# A minibinder against a Propionibacteriaceae phosphoglycerate mutase

The binder covered a surface of phosphoglycerate mutase formed mostly by loops and short helical stretches. One side carried histidines and several basic residues, and the other offered prolines, serines and a few acidic residues.

Target sequence: MNRTLFLMRHAKAESHGLISDIGRELAPRGRQQAREAGLELADRGIELVLCSSSIRTRQTYDELRLRTADGAPVPVEYMEALYLGSSDIIRQRISEITDDISSLLVIAHSPGIPSLAAELAWASAPHESDRIGCWFPTSAYTEFAIDTPWSGLAYSDEGARLADVQRPRREF

Starting 70-residue binder: MEISFEELLMRLDDVDDDDDRAEKVYQIVADFIRNHPLTRRQKKLLREAVRLHRRYFSREEFEELMRELR

Modelled complex:
């Protein structure tokens, strides 16, 4: 069975120094970015979201407003391990997902998200992998077709094929 | 002034949106490494961040940071 993986960096957050990093909230532009990404993701069949425990990643999930076919919010699992998790930590959590899930979104942080996205893109799209490693702004996401069980990602990138990269437009 | 590891990563993110801040990114990372013991996990994450921001470092700066973060 073919699986789909989305890797997303949270939307733009406030840069205030008075709040601890984990409690930083989305900026108004970040809320707009997340809404736009949510419209693009609405019909992609996402069945589960893995989300870092930080406020800005939770708010990104909220603003995506992803719905199942029933109209209910797509289930989300909040994970402290994804808060500023490196690529290998993110990969490990993905590899533990039940095979009942066919379409998965991960919302977390730089540098772990773009690092993992570049790793998974390298075999099928090395030029795009390089671009991901150079430019992955807030609210950007990648889509991968996964032709292995989720556990296969713990061992190899060869089951992953880059299908799409979306970045927010610069404002002019 | 002492910043947290999380604040260091936030400042690196800000560099992507402001080229004027890019001129100081090496010093910020080098000073943090010099003044803070890092866990193995933090070193791995910071290596990922340094690679992602490779364009802001000279070859010598990049090689030094990567060596320090081994």
């Amino acid at each position: 069975m073919n699986r789909t993986l989305f890797l997303m960096r949270h939307a733009k957050a406030e840069s205030h120094g008075l709040i601890s990093d984990i409690g930083r909230e989305l900026a108004p532009r970040g809320r707009q970015q997340a809404r736009e990404a949510g419209l693009e993701l609405a019909d992609r069949g996402i069945e589960l979201v893995l989300c870092s425990s930080s406020i800005r990643t939770r708010q990104t999930y909220d603003e995506l407003r992803l719905r199942t076919a029933d109209g209910a919010p797509v289930p989300v699992e909040y994970m402290e391990a994804l808060y500023l998790g490196s690529s290998d930590i993110i990969r490990q959590r993905i590899s533990e997902i039940t095979d009942d899930i066919s379409s998965l979104l991960v919302i977390a942080h730089s540098p772990g998200i773009p690092s993992l996205a570049a790793e998974l893109a390298w075999a099928s799209a090395p030029h795009e992998s390089d671009r991901i490693g150079c430019w992955f702004p807030t609210s950007a996401y990648t889509e991968f077709a996964i032709d292995t069980p989720w556990s296969g990602l713990a061992y190899s990138d060869e089951g992953a094929r880059l299908a799409d990269v979306q970045r927010p437009r610069r404002e002019f | 002034m002492e910043i947290s590891f999380e604040e260091l990563l936030m400042r690196l993110d800000d560099v992507d949106d402001d080229d004027d801040r890019a001129e100081k990114v090496y010093q910020i990372v080098a000073d943090f490494i010099r003044n803070h013991p890092l866990t193995r996990r933090q070193k791995k994450l910071l290596r990922e961040a340094v690679r992602l921001h490779r364009r802001y470092f000279s070859r010598e700066e990049f090689e030094e940071l990567m060596r320090e973060l081994r």

In the starting model, the binder met this surface through helix 1, the acidic loop after it, and helix 3. Each variant was made from the running best and compared with it, and all changes were to the binder. Every structure, and every gain, loss or tie described here, was computed rather than measured.

## The faces of helices 1 and 3

The first change, L9Q, replaced a helix 1 leucine that rested against target L84. The variant ranked far lower. It could not be placed reliably on the target, which suggested that a polar amide was a poor substitute in this leucine-to-leucine contact.

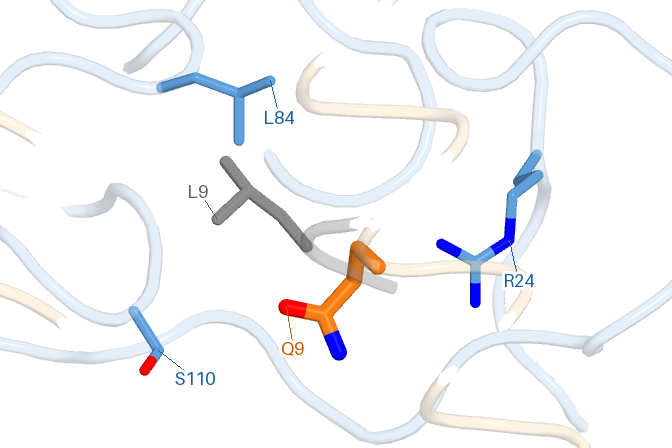
L9Q near target R24, L84 and S110, with the old side chain in gray, the new one in orange and target residues in blue. These views use one predicted model apiece and draw its polar contacts as dashes; a bond that most other predictions lack is treated as absent in the text.

One turn along, D13L removed an aspartate that formed a salt bridge with target R9. This variant ranked lower, and its position on the target was uncertain. Leucine cannot pair with arginine, so the change probably left a target charge without its partner.

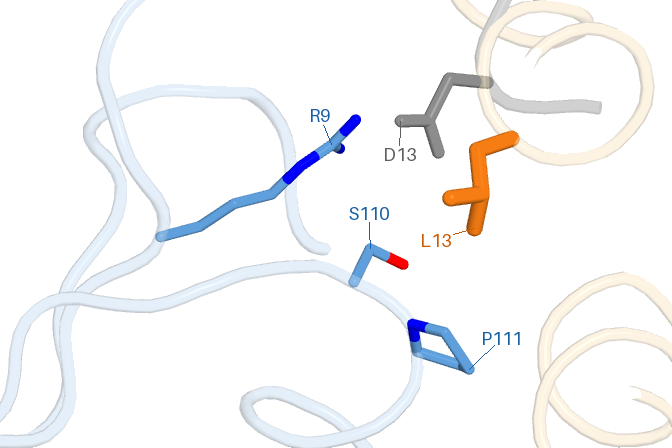
D13L near target R9, S110 and P111.

On helix 3, L52R put arginine in place of a leucine lying against target P111, P114 and G133. The ranking dropped steeply, and no dependable complex emerged. A long, charged side chain was probably ill suited to the nonpolar proline rings.

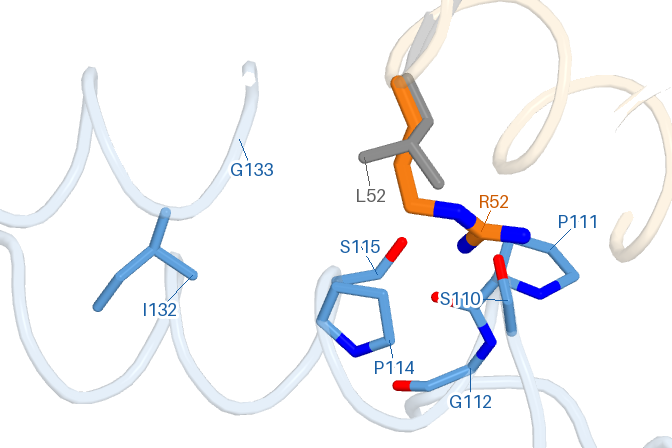
L52R with target P111, P114 and G133.

L52V shortened the same leucine. It ranked higher and became the running best. Valine kept the contacts with target P111 and P114 but no longer reached G133, so a compact side chain may have let the helix sit more comfortably against the prolines.

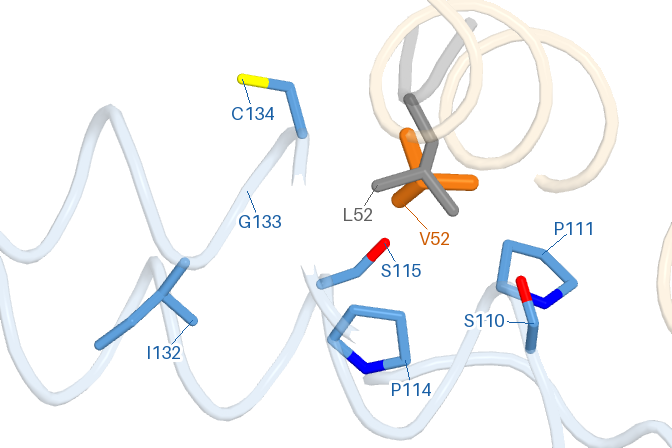
L52V with target P111, P114 and G133.

## The end of helix 1 and the acidic loop

M10Y/D13Q/V15Y/D18I altered a stretch spanning helix 1 and the loop. In the running best, binder M10 touched target D21, the backbone of binder V15 hydrogen-bonded to target R9, and binder D18 lay near the like charge of target E171. Binder D13 was by now deeply engaged, with salt bridges to target R9 and R56 and hydrogen bonds to target H10, H109 and the S110 backbone.

The combination ranked far lower and gave no trustworthy binding arrangement. Losing the charge at position 13 was a plausible cause, consistent with D13L, but the changes were not tested separately.

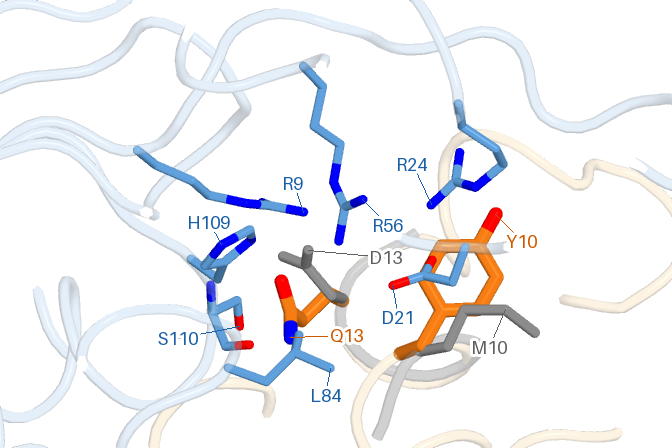
D13Q and M10Y near target R9, D21, R56 and H109.

D16E lengthened a loop aspartate that paired with target K12. The variant ranked about level with the running best and was not kept. The glutamate paired with target R9 instead, apparently trading one basic partner for another of similar value.

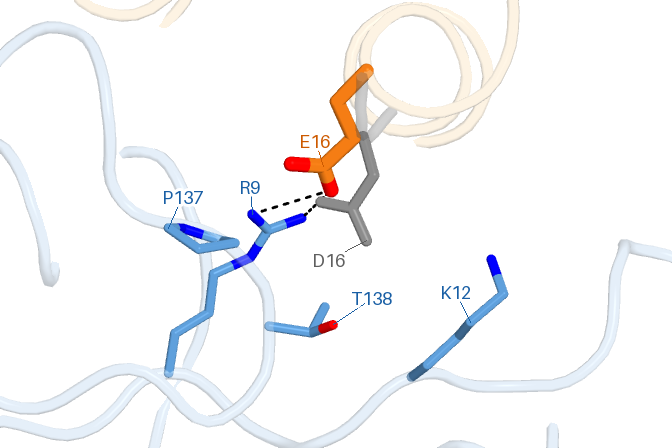
D16E with target R9 and K12.

## Helix 3 and the serine and proline patch

E48F replaced a glutamate that lay against target S86, S87, P111 and S115 and hydrogen-bonded to both the side chain and backbone of S87, although it sat near the like charge of target E119. The variant ranked lower. Phenylalanine only grazed target S115, and binder L9 lost its contact with target L84. New contacts from the acidic loop to target T138 and K12 apparently did not compensate for these losses.

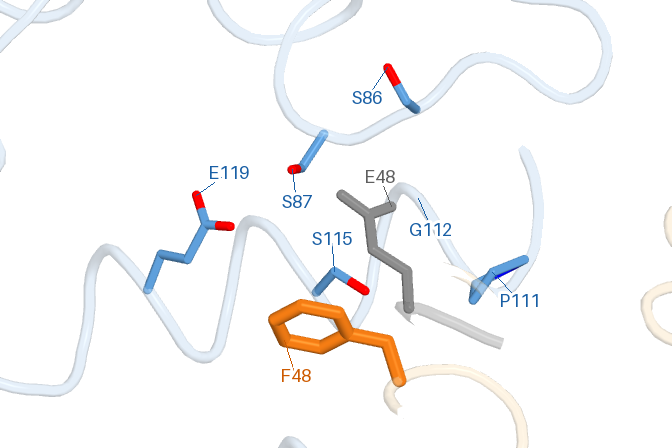
E48F with target S86, S87, P111 and S115.

V52T introduced a hydroxyl into the side chain resting on target P111 and P114. The ranking was essentially unchanged, and valine was retained. Threonine made the same proline contacts, while binder D16 gained a hydrogen bond to the target T138 backbone. A small, branched shape seemed to matter more here than strict hydrophobicity.

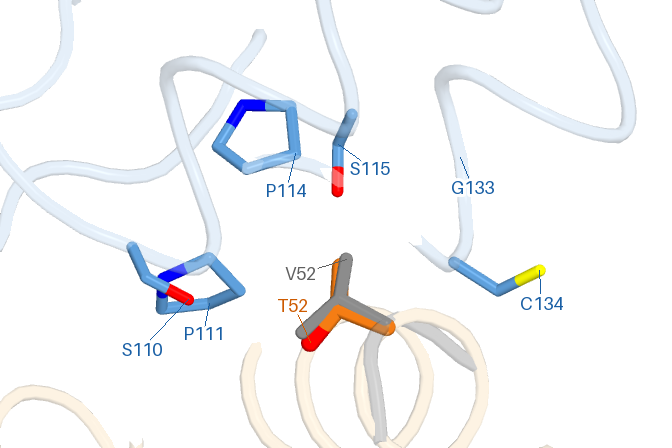
V52T with target P111 and P114.

V52P placed a proline at that same contact with target P111 and P114. It ranked far lower, with no well-defined placement on the target. Although small, proline lacks a backbone amide hydrogen and probably distorted helix 3.

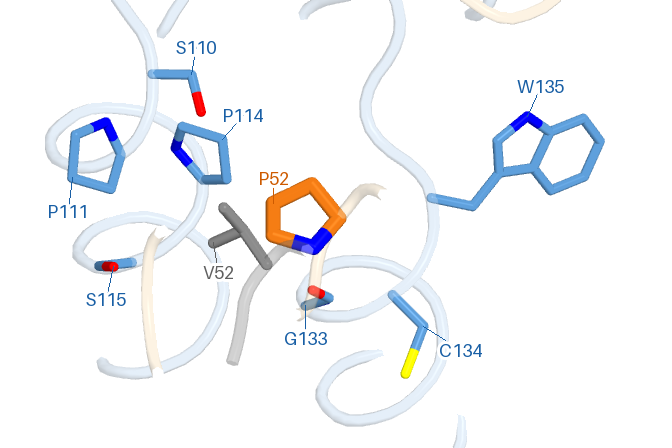
V52P with target P111, P114 and S115.

## Flanking contacts and outlying positions

R21E reversed the charge of a helix 2 residue that only brushed target S15. It ranked neither higher nor lower and was set aside. The glutamate made no lasting contact with the target, consistent with a peripheral position.

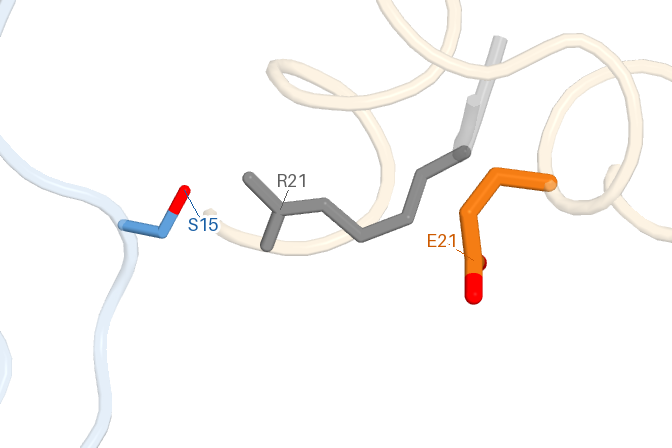
R21E near target S15.

In helix 3, L45M exchanged a leucine that contacted target S86 and P111. The result ranked lower. Methionine kept the S86 contact but lost P111, suggesting that branched leucine filled this space better than a flexible, unbranched chain.

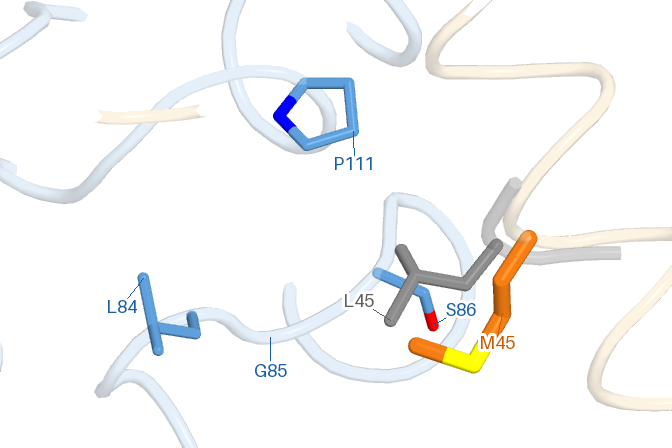
L45M with target S86 and P111.

E6I replaced a helix 1 glutamate that made only light contact with target Y83 and L84. This variant fell below the running best. Isoleucine touched the same residues just as lightly, so the contacts did not explain the decline.

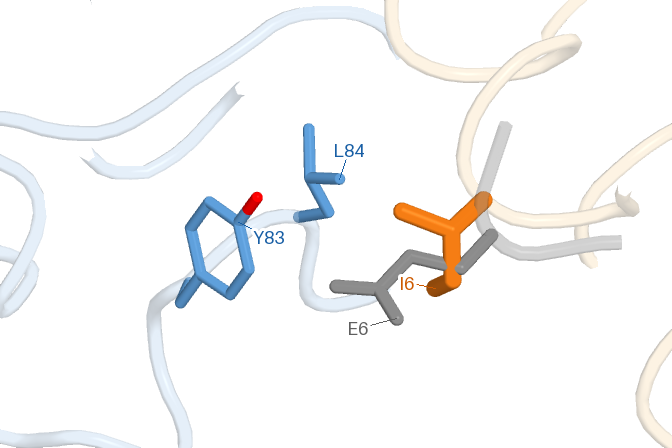
E6I with target Y83 and L84.

R11L/P37R/H53N/F62L was spread across helix 1, a loop, helix 3 and helix 4. Binder H53 skimmed target S110, and the other replaced residues had no persistent target contact. The set ranked higher and was carried forward whole.

Binder L11 now packed against target L18, while binder N53 still only skimmed S110 and positions 37 and 62 stayed out of contact. Nearby, binder V52 reached target S115, and binder R54 engaged the target G133 backbone and C134. The new leucine contact or a shift in helix 3 may have helped, but no single change could be credited.

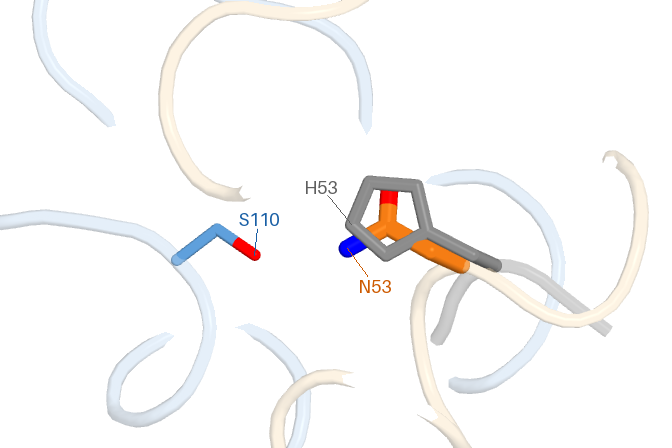
H53N near target S110.

R54Y then replaced that helix 3 arginine, which formed a salt bridge with target D130, hydrogen-bonded to the backbones of D130 and G133, and lay against C134. The variant ranked much lower. Tyrosine preserved only the C134 contact, implying that the positive charge and hydrogen-bond donors of arginine were what this patch favored.

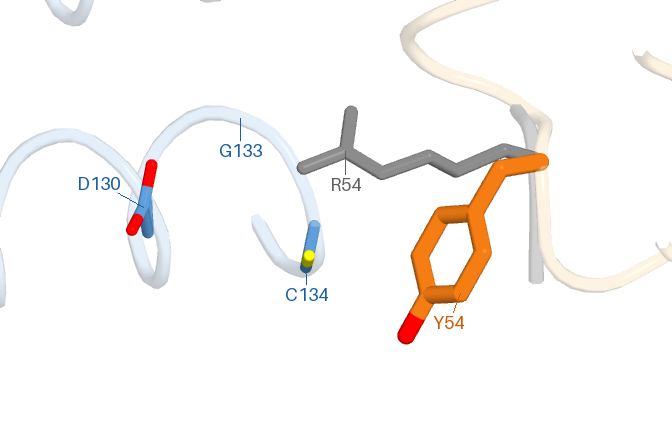
R54Y with target D130, G133 and C134.

At the start of helix 2, D19P replaced an aspartate in marginal contact with target S15. It ranked higher and took over as the running best. Proline itself had no stable target contact, but binder D16 switched from target K12 to R9, binder D17 gained a hydrogen bond to target T138, and binder R55 lost contact with target W135. Proline is often well suited to the first turn of a helix, and here it may have steadied the preceding loop.

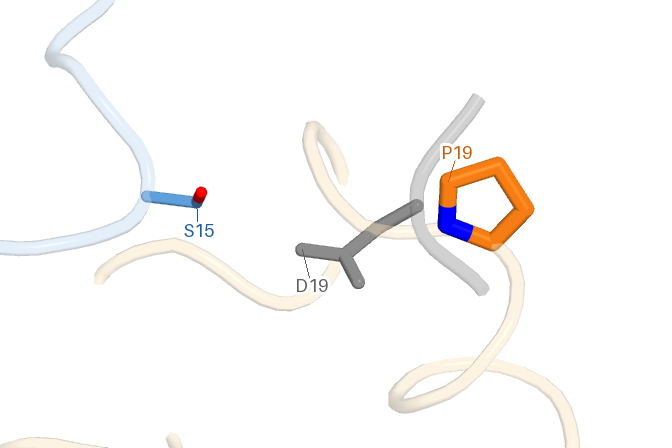
D19P near target S15.

## Target S87 and the pocket beside Y83

E48N substituted a shorter, neutral side chain for the glutamate that hydrogen-bonded to target S87 and packed against S86, P111 and S115. The ranking fell sharply. Asparagine touched only target P111, and binder R54 lost its bond to the target G133 backbone, while binder D17 moved from target T138 to K12. Together with E48F, this suggested that the site needed both the reach and the hydrogen-bonding carboxylate of glutamate.

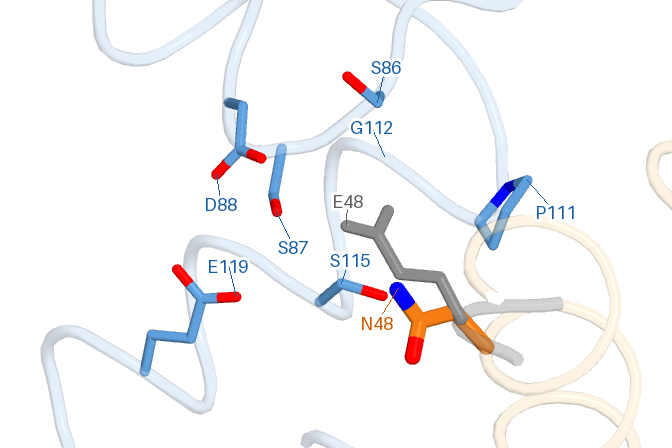
E48N with target S86, S87, P111 and S115.

M10I changed the helix 1 methionine that rested on target D21. It ranked lower. Isoleucine kept that contact, but binder D14 moved near the like charge of target D21, and binder D13 no longer packed against target H10. The branched side chain may have disturbed its neighbors while offering no new interaction.

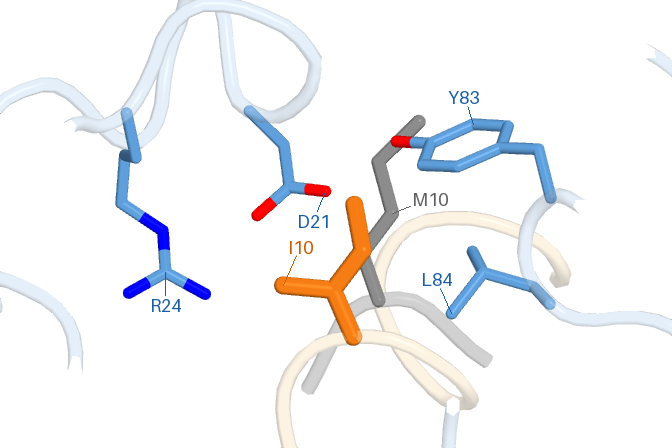
M10I with target D21, R24, Y83 and L84.

M10E put a carboxylate in place of the same methionine beside target D21. This variant ranked higher and became the running best. The glutamate formed salt bridges with target R24 and R56, hydrogen-bonded to Y83, and packed against D21, Y83 and L84. Binder D17 also gained a backbone hydrogen bond to target K12. Pairing with the arginines, which neither methionine nor isoleucine could do, probably outweighed any repulsion from target D21.

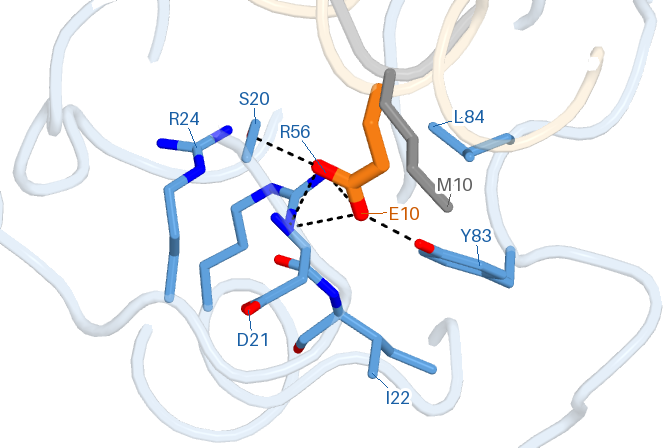
M10E with target D21, R24, R56 and Y83.

## The resulting interface

The M10E variant was the best design overall. It carried M10E/R11L/D19P/P37R/L52V/H53N/F62L relative to the starting binder, ranked far above it, and had a confidently predicted interface.

Final binder: MEISFEELLELLDDVDDDPDRAEKVYQIVADFIRNHRLTRRQKKLLREAVRVNRRYFSREELEELMRELR

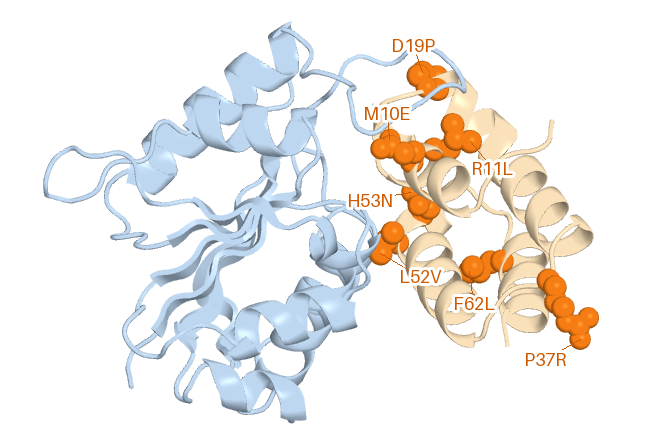
The whole final complex, with the target in pale blue, the binder in pale orange and the side chains that differ from the start as orange spheres.

The predictions favored carboxylates facing the basic side of the target. Binder E10 paired with target R24 and R56, and binder D13 engaged target R56, H10 and H109, with support from the acidic loop at target R24, R9 and K12. Beside these, binder position 9 favored leucine against target L84. Leucine at position 11 and proline at position 19 accompanied gains, although only the proline was tested alone.

On helix 3, the predictions favored leucine at position 45 against target P111, glutamate at 48 to reach target S87, a small branched residue such as valine or threonine at 52 on target P111 and P114, and arginine at 54 for target D130 and the nearby backbone. They argued against removing the charge at binder positions 13, 48 or 54, placing glutamine at 9, putting arginine or proline at 52, and using isoleucine at 6 or 10. Overall, the modelled target preferred matched charges and hydrogen bonds around compact nonpolar contacts.